Side-chain changes in an antibody Fv modelled against peptide deformylase

The site posed a mixed chemical problem: greasy side chains lay among acidic and basic ones and stretches of exposed backbone. A binder had to cover the nonpolar surface without leaving charged or polar groups buried and unpaired. The target was peptide deformylase from the Parcubacteria group. All structures and binding effects described here were computed, and none was measured.

Target sequence: MTIITYPNPILRQKTSDIDVSKFGKSSLRELGKDMIKTMYKARGVGLAAPQIGENIRLAVIAKETSDRYPGEDLNLKQNIILINPYIIAHSVETDTLEEGCLSLPGVLVDVERSVWIKVRADDFRNRPYDFQARGFFARVVQHEVDHLDGVLIIDKKVL

Starting Fv: VH: EVQLQQSGPELVKPGASVKISCKASGYNFTFHTINWVKQSHGKSLEWIGDIWAIADQVSYNQKFKARATLTVDKSSSTAYMELRSLTSEDSAVYYCVKGKNYFDPNYATSVWGTGTTVTVSS VL: DIVMTQSPASLAVSLGQRATISCRASKSPNNVGNNNVHWYQQKPGQPPKLLIYLASKLDSGVPVRFSGSGSGTDFTLNIHPVEEEDVATYYCQHTEDFVSTFGSGTKLEIK

A model of the two together, with the target as the first chain:
């Protein structure tokens, strides 16, 4: 799929929640798989649906974001398809790292983010579930959820 | 501290192959590209190619594509470059180089390896 | 493929003065923030060291007397004031679509 770049206005829209039963479980799963392929082909570790021209609350994250970086305990076995993700809690503690974006080629900015978060999302049966994320995985989740809210890293530049 | 330790010098005959190793430490090996760069005895730098370990994705300079093979071993955080059909023009120092940023691995090269001298003797 | 044309091939500058090194890309990089040019310093007997990335960003620990500018096709590295430790060869690099190209280098000397 083609990755949409700034300043395309779809990147600034707040996404609509997905009703999995209305969208179709099989269709949504195939879209998520195609997004994962697109993400890896572009050498990205996360991708949000607005970046491929879809105004829906869907994101994908590479399983490798949970690799054993110092201080991380999560070991994901599969790539993640996040349906209707919302950050429902976050740490006061933050860190700052330089981030890029597939929709902002040639742009790197320092971004401050919470070191751990709690997320609510839906499964493929329209059932809500919660999970916690820490470290690099948490940073990538926050990055992709920002896309779903029309927020780009250029909005979060640390001066 | 980020380090890229390369294998030792190679003395080889024309027509042979060489395989250079590059062991990475001090960072998450899979998130960053490893680039390979040739420098012929005080001459300009030539980019050979790069590999991104997550997707096993390789890009090559067309000049080298027919003779070079880039691979990684994720379990040992080691990258390899094999160069085949060597000539005297391949006598050079070869560097492995870490890409700068894990969010966009297509950018600058931040940490350079120790270098491996290859001498092709006739 | 983009060709990077670097000039001059060599440059002699007095201590405390300004050195200016140029790179020109054969075509404009294609993107928003189109500044995918990086600068390296190589001292004799050492591997190259990153100085500036994305045309103007200083790498960590690089003195502020190094600066970069440019966009599109024309890029410059400035060193001001030039110090004795700056005797080196300087290289520009372009990156795009997972392909990289280096300039031919500029040897800086103190006159």

Residues are numbered sequentially along each chain, without an antibody numbering scheme. Binder residues are marked VH or VL, and each step was compared with the parent sequence, the best design up to that point.

Step 1. VH Ala53 in CDR-H2, which had no steady target contact, was changed to Pro, and VL Val32 in CDR-L1, which lay against target Tyr6, to Lys. Relative to the parent sequence, the pair was predicted to favor complex formation, and both were kept. VH Pro53 stayed clear of the target, VL Lys32 rested on target Pro105, and VL Asn35 gained a hydrogen bond to the target Gly106 backbone. A stiffer CDR-H2 or a better seated CDR-L1 could have been responsible.

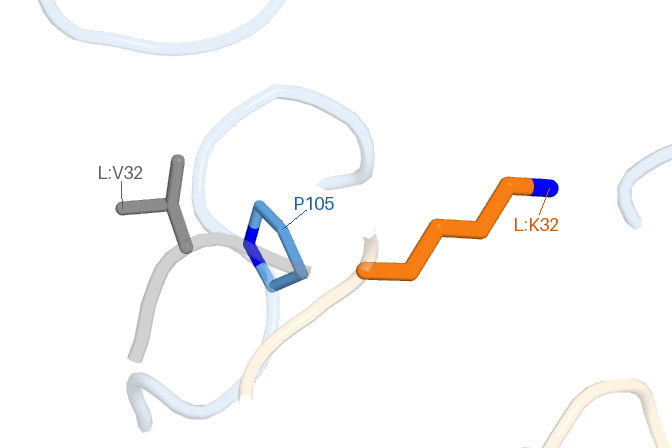
VL Val32 to Lys near target Pro105, with the old binder laid onto the new pose; close-ups show old side chains in gray, new ones in orange and target residues in blue. The close-ups each come from a single predicted structure, whose polar contacts are dashed; the text follows the consensus of the predictions, so the two can differ.

Step 2. VH Asp50 was changed to Arg, VH Pro105 to Leu and VL Phe98 to Tyr. The aspartate had formed a salt bridge with target Arg43, the proline had pressed on that arginine, and the phenylalanine had covered both it and target Ala42. This form was predicted to grip the target far less tightly and was dropped. No reliable pose emerged. Placing a positive charge beside target Arg43 was a plausible cause, but every change disturbed that residue's surroundings.

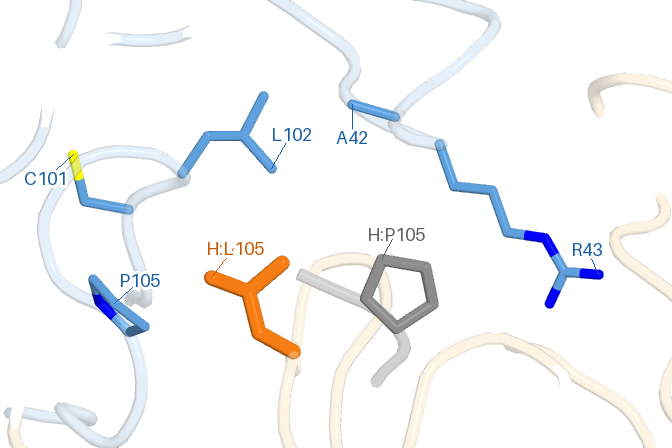
VH Pro105 to Leu, laid onto the earlier pose, with target Ala42, Arg43 and Leu102.

Step 3. VH Tyr107 in CDR-H3 was changed to Ser. The tyrosine had hydrogen-bonded to the target Gly106 backbone and lain against target Gly106 and Leu108. The change was expected to improve binding and was carried forward. The serine made no steady contact, but VH Pro105 now reached target Leu102 and VL Lys57 settled against target Leu108. Removing the bulky ring may have let its neighbors fit more closely.

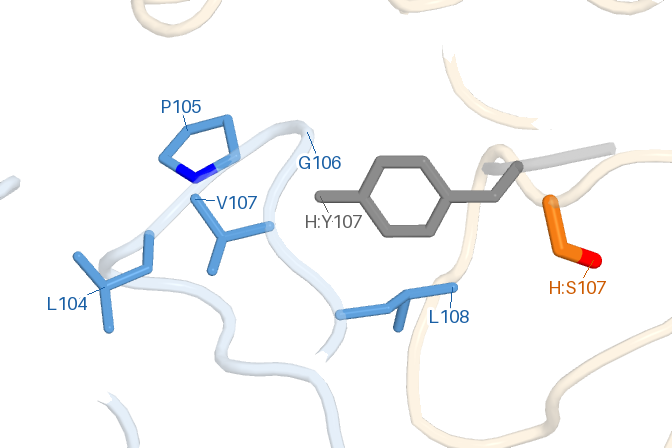
VH Tyr107 to Ser beside target Gly106, Val107 and Leu108.

Step 4. In CDR-H1, VH Asn28, which had no steady contact, was changed to Ser, and VH Phe31, which touched target Glu64, Thr65 and Phe136, to Leu. Carrying both, the Fv was predicted to bind about as well as the parent sequence, which was retained. VH Ser28 remained free. VH Leu31 kept target Glu64 and Phe136 but lost Thr65, and VL Asn31 left target Pro105. A smaller hydrophobic group apparently covered this helical patch adequately.

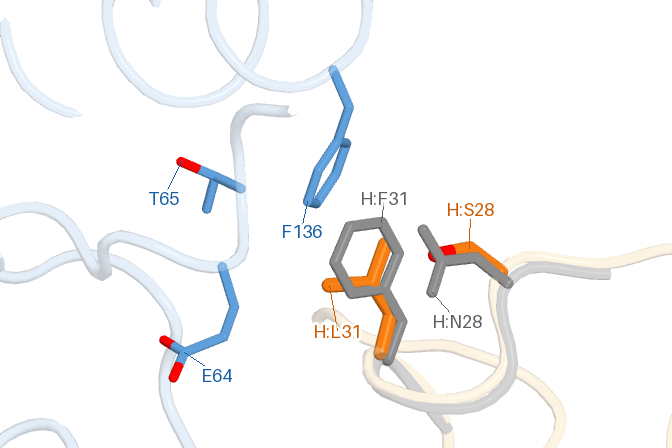
VH Phe31 to Leu and VH Asn28 to Ser, with target Glu64, Thr65 and Phe136.

Step 5. VH Ile54 was changed to Ser and the framework residue VL Tyr53 to Phe. The isoleucine had sat against target Tyr40 and Glu64; the tyrosine had hydrogen-bonded to target Glu98 and leaned on Glu98 and Leu108. Predicted binding deteriorated sharply versus the parent sequence, and both changes were discarded. The variant could not be placed with confidence. Losing the hydroxyl that paired with target Glu98 may have been costly, as may replacing a nonpolar contact with a polar group; this step could not separate them.

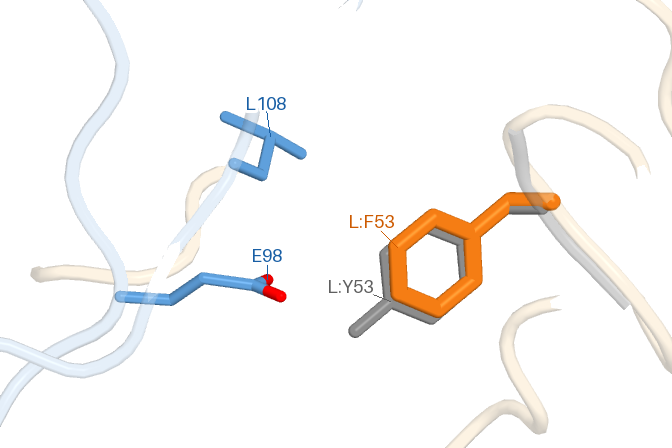
VL Tyr53 to Phe, laid onto the earlier pose, with target Glu98 and Leu108.

Step 6. VH Phe31, still against target Glu64, Thr65 and Phe136, was changed to Leu on its own. Per the model, this probably left recognition of the target intact, and the parent sequence stood. The leucine again touched only target Glu64 and Phe136, suggesting that neither an aromatic ring nor the Thr65 contact was essential.

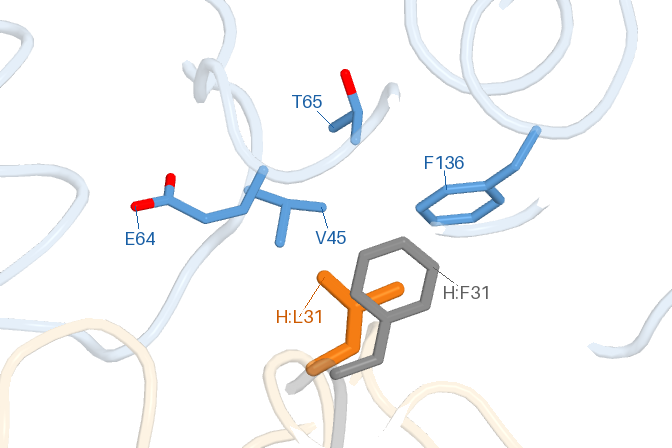
VH Phe31 to Leu near target Glu64, Thr65 and Phe136.

Step 7. VH Thr30 was changed to Val, VH Gln57 to Ser and VH Tyr102 to Pro. The threonine had no steady contact. The glutamine had lain along target Arg43, hydrogen-bonding to it and to the target Tyr40 backbone, and the tyrosine had rested on target Phe136. Relative to the parent sequence, the set seemed in the model to favor complex formation, and it was adopted. VH Val30 stayed free, VH Ser57 hydrogen-bonded to target Arg43 through backbone and side chain, and VH Pro102 kept the Phe136 contact. VH Phe103 gained target Val140, and VL Lys32 displaced VL Asn31 as the contact with target Pro105. The proline may have stiffened CDR-H3 while the serine suited the arginine, but no change was isolated.

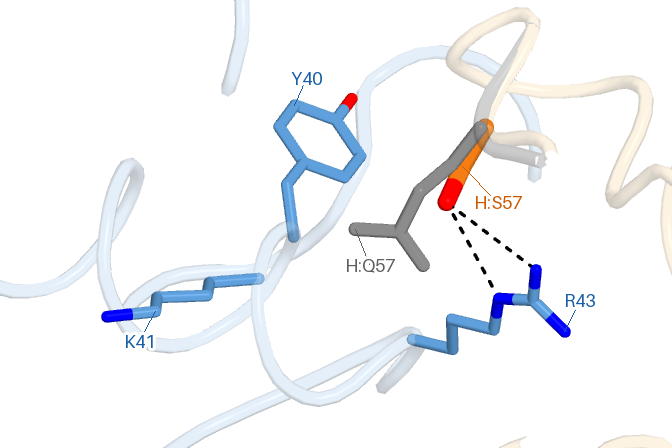
VH Gln57 to Ser with target Tyr40, Lys41 and Arg43.

Step 8. VH Phe103 in CDR-H3 was changed to Ala. Its ring had nestled among target Glu99, Gly100, Phe136, Arg139 and Val140. The alanine form was predicted to grip the target far less tightly and was set aside. Its methyl group only grazed target Ala42, Arg43 and Leu102. VH Asn101 lost its hydrogen bond to the target Glu98 backbone, VH Pro102 left target Phe136, and VL Lys32 left target Pro105. The ring evidently filled a pocket and anchored the surrounding loop.

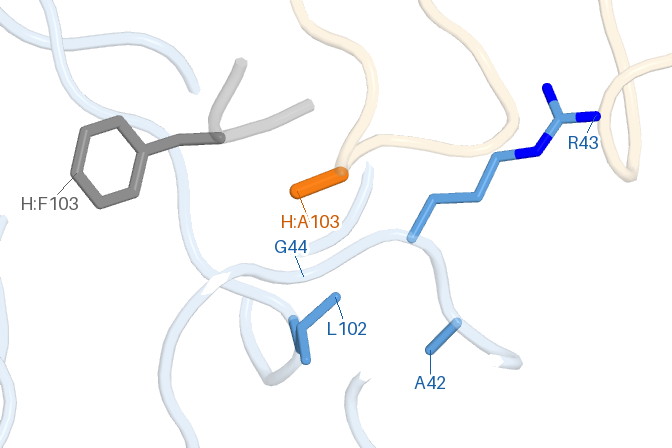
VH Phe103 to Ala, with the old binder laid onto the new pose, near target Ala42, Arg43 and Leu102.

Step 9. VH Val58 in CDR-H2, which only brushed target Arg43, was changed to Thr. This was expected to leave binding as it was, and it was not kept. The similarly shaped threonine made the same glancing contact, so its hydroxyl probably had little to do.

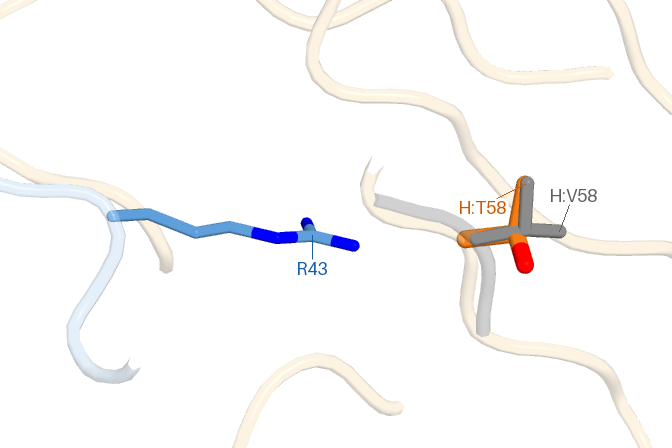
VH Val58 to Thr beside target Arg43.

Step 10. VH Asn28, which had no lasting hold on the target, was changed to Ser alone. Carrying it, the Fv was computed to be much the same binder as the parent sequence, which stayed in place. The serine also made no steady contact, as expected for a peripheral position.

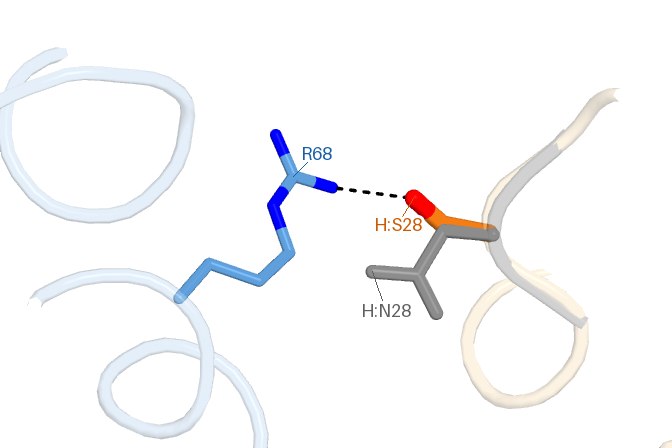
VH Asn28 to Ser, with target Arg68.

Step 11. VH Ser57, hydrogen-bonded to target Arg43, was changed to Asp. Predicted binding held steady versus the parent sequence, and the serine was retained. The aspartate preserved the backbone hydrogen bond and formed a salt bridge with the arginine. That attraction may have been offset by the cost of stripping water from a carboxylate, especially with VH Asp50 already balancing the charge.

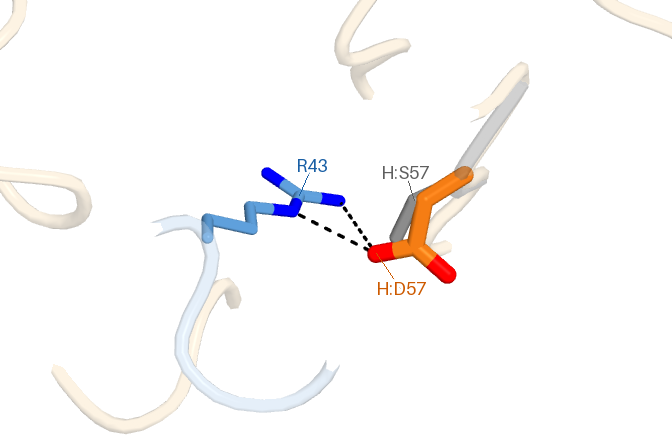
VH Ser57 to Asp facing target Arg43.

Step 12. VH Phe31 was changed to Leu, VH Asn101 to Val and VH Phe103 to Ala. The first had touched target Glu64, Thr65 and Phe136, the second had hydrogen-bonded to the target Glu98 backbone and touched Leu108, and the third had occupied the pocket by target Phe136 and Val140. Per the model, the set probably impaired recognition, and it was dropped. VH Leu31 kept only target Phe136, VH Val101 kept only Leu108, and VH Ala103 moved to target Gly44 and Val45. Contacts from VH Pro105, VL Lys32 and VL Lys57 also lapsed. Given step 8, the missing VH Phe103 ring was the likeliest cause, though the contacts did not explain why this loss was milder.

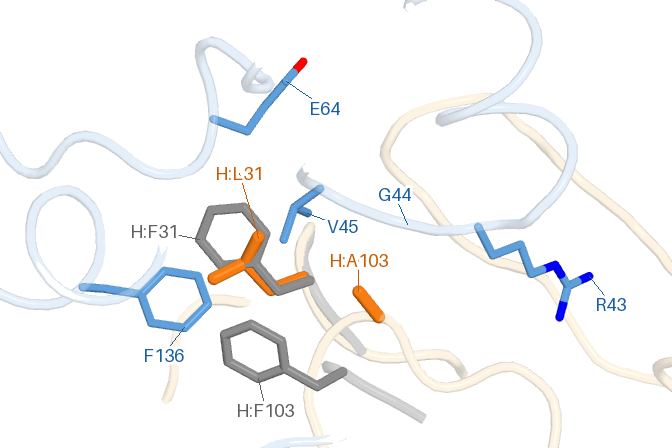
VH Phe103 to Ala and VH Phe31 to Leu, with the old binder laid onto the new pose, near target Gly44, Val45 and Phe136.

Step 13. VH Asp50 in CDR-H2, salt-bridged to target Arg43, was changed to Asn. Relative to the parent sequence, predicted complex formation seemed unaffected, and the aspartate stayed. The amide hydrogen-bonded to the arginine instead, suggesting that a neutral acceptor could serve as well as a negative charge.

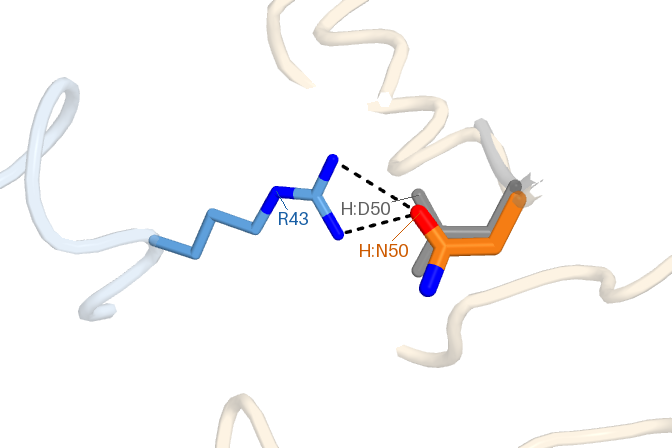
VH Asp50 to Asn next to target Arg43.

Step 14. VH Phe31, against target Glu64, Thr65 and Phe136, was changed to Leu, and VH Ile54, against target Tyr40 and Glu64, to Ala. This form was predicted to grip the target more tightly and became the parent sequence. VH Leu31 touched target Glu64 and Phe136, and VH Ala54 only Glu64. Meanwhile VH Val30 reached target Glu64, VH Ala55 met target Tyr40, and VH Ser57 closed against target Arg43. Smaller side chains may have let both loops approach more closely. The leucine had been neutral in an earlier background, which pointed to the alanine or the combination. Bulk at VH 54 appeared dispensable, leaving serine's polarity or the lost VL Tyr53 hydroxyl as suspects for step 5.

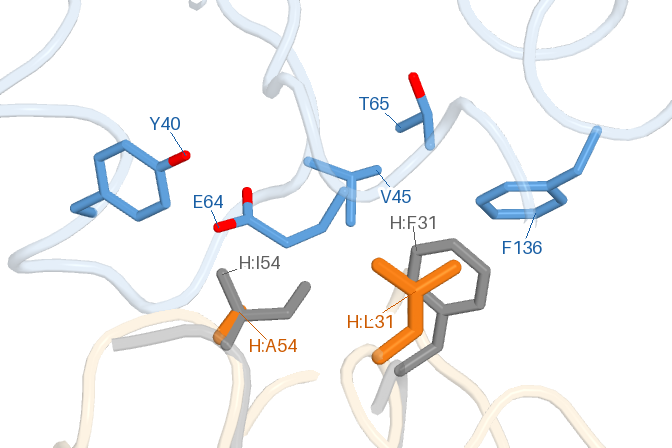
VH Phe31 to Leu and VH Ile54 to Ala, with target Tyr40, Glu64 and Phe136.

The best design overall came from step 14 and also carried the changes of steps 1, 3 and 7. It was predicted to bind far better than the starting Fv, with a confidently modelled interface.

Final Fv: VH: EVQLQQSGPELVKPGASVKISCKASGYNFVLHTINWVKQSHGKSLEWIGDIWPAADSVSYNQKFKARATLTVDKSSSTAYMELRSLTSEDSAVYYCVKGKNPFDPNSATSVWGTGTTVTVSS VL: DIVMTQSPASLAVSLGQRATISCRASKSPNNKGNNNVHWYQQKPGQPPKLLIYLASKLDSGVPVRFSGSGSGTDFTLNIHPVEEEDVATYYCQHTEDFVSTFGSGTKLEIK

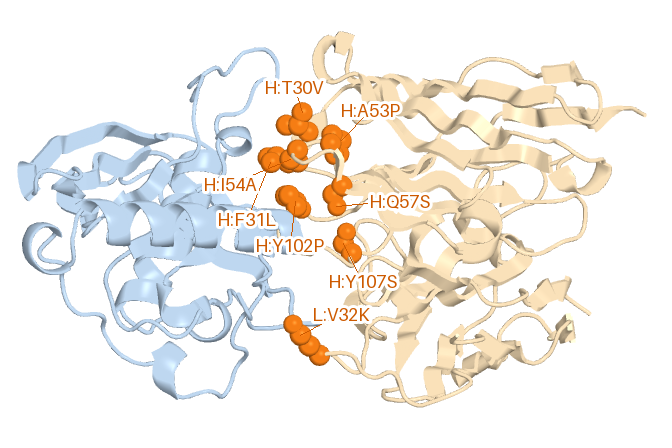
The final complex, with the target in pale blue, the binder in pale orange and side chains that differ from the start as orange spheres.

The predictions favored a large hydrophobic ring at VH 103, in the pocket lined by target Phe136, Val140 and His143. Around target Arg43, they favored hydrogen-bond acceptors at VH 50 and VH 57, charged or neutral, with VH Trp52, VH Pro105 and VL Phe98 providing cover. The best design met target Glu98 and Leu108 with VL Tyr53 and VL Lys57, and the Glu98 backbone with VH Asn101, though none was varied alone. A small residue was preferred at VH 107, and compact nonpolar ones at VH 31 and VH 54 worked well together. The clearest thing to avoid was shrinking VH Phe103. A positive charge beside target Arg43 and removal of the VL Tyr53 hydroxyl also looked risky, although each was tried only alongside other changes.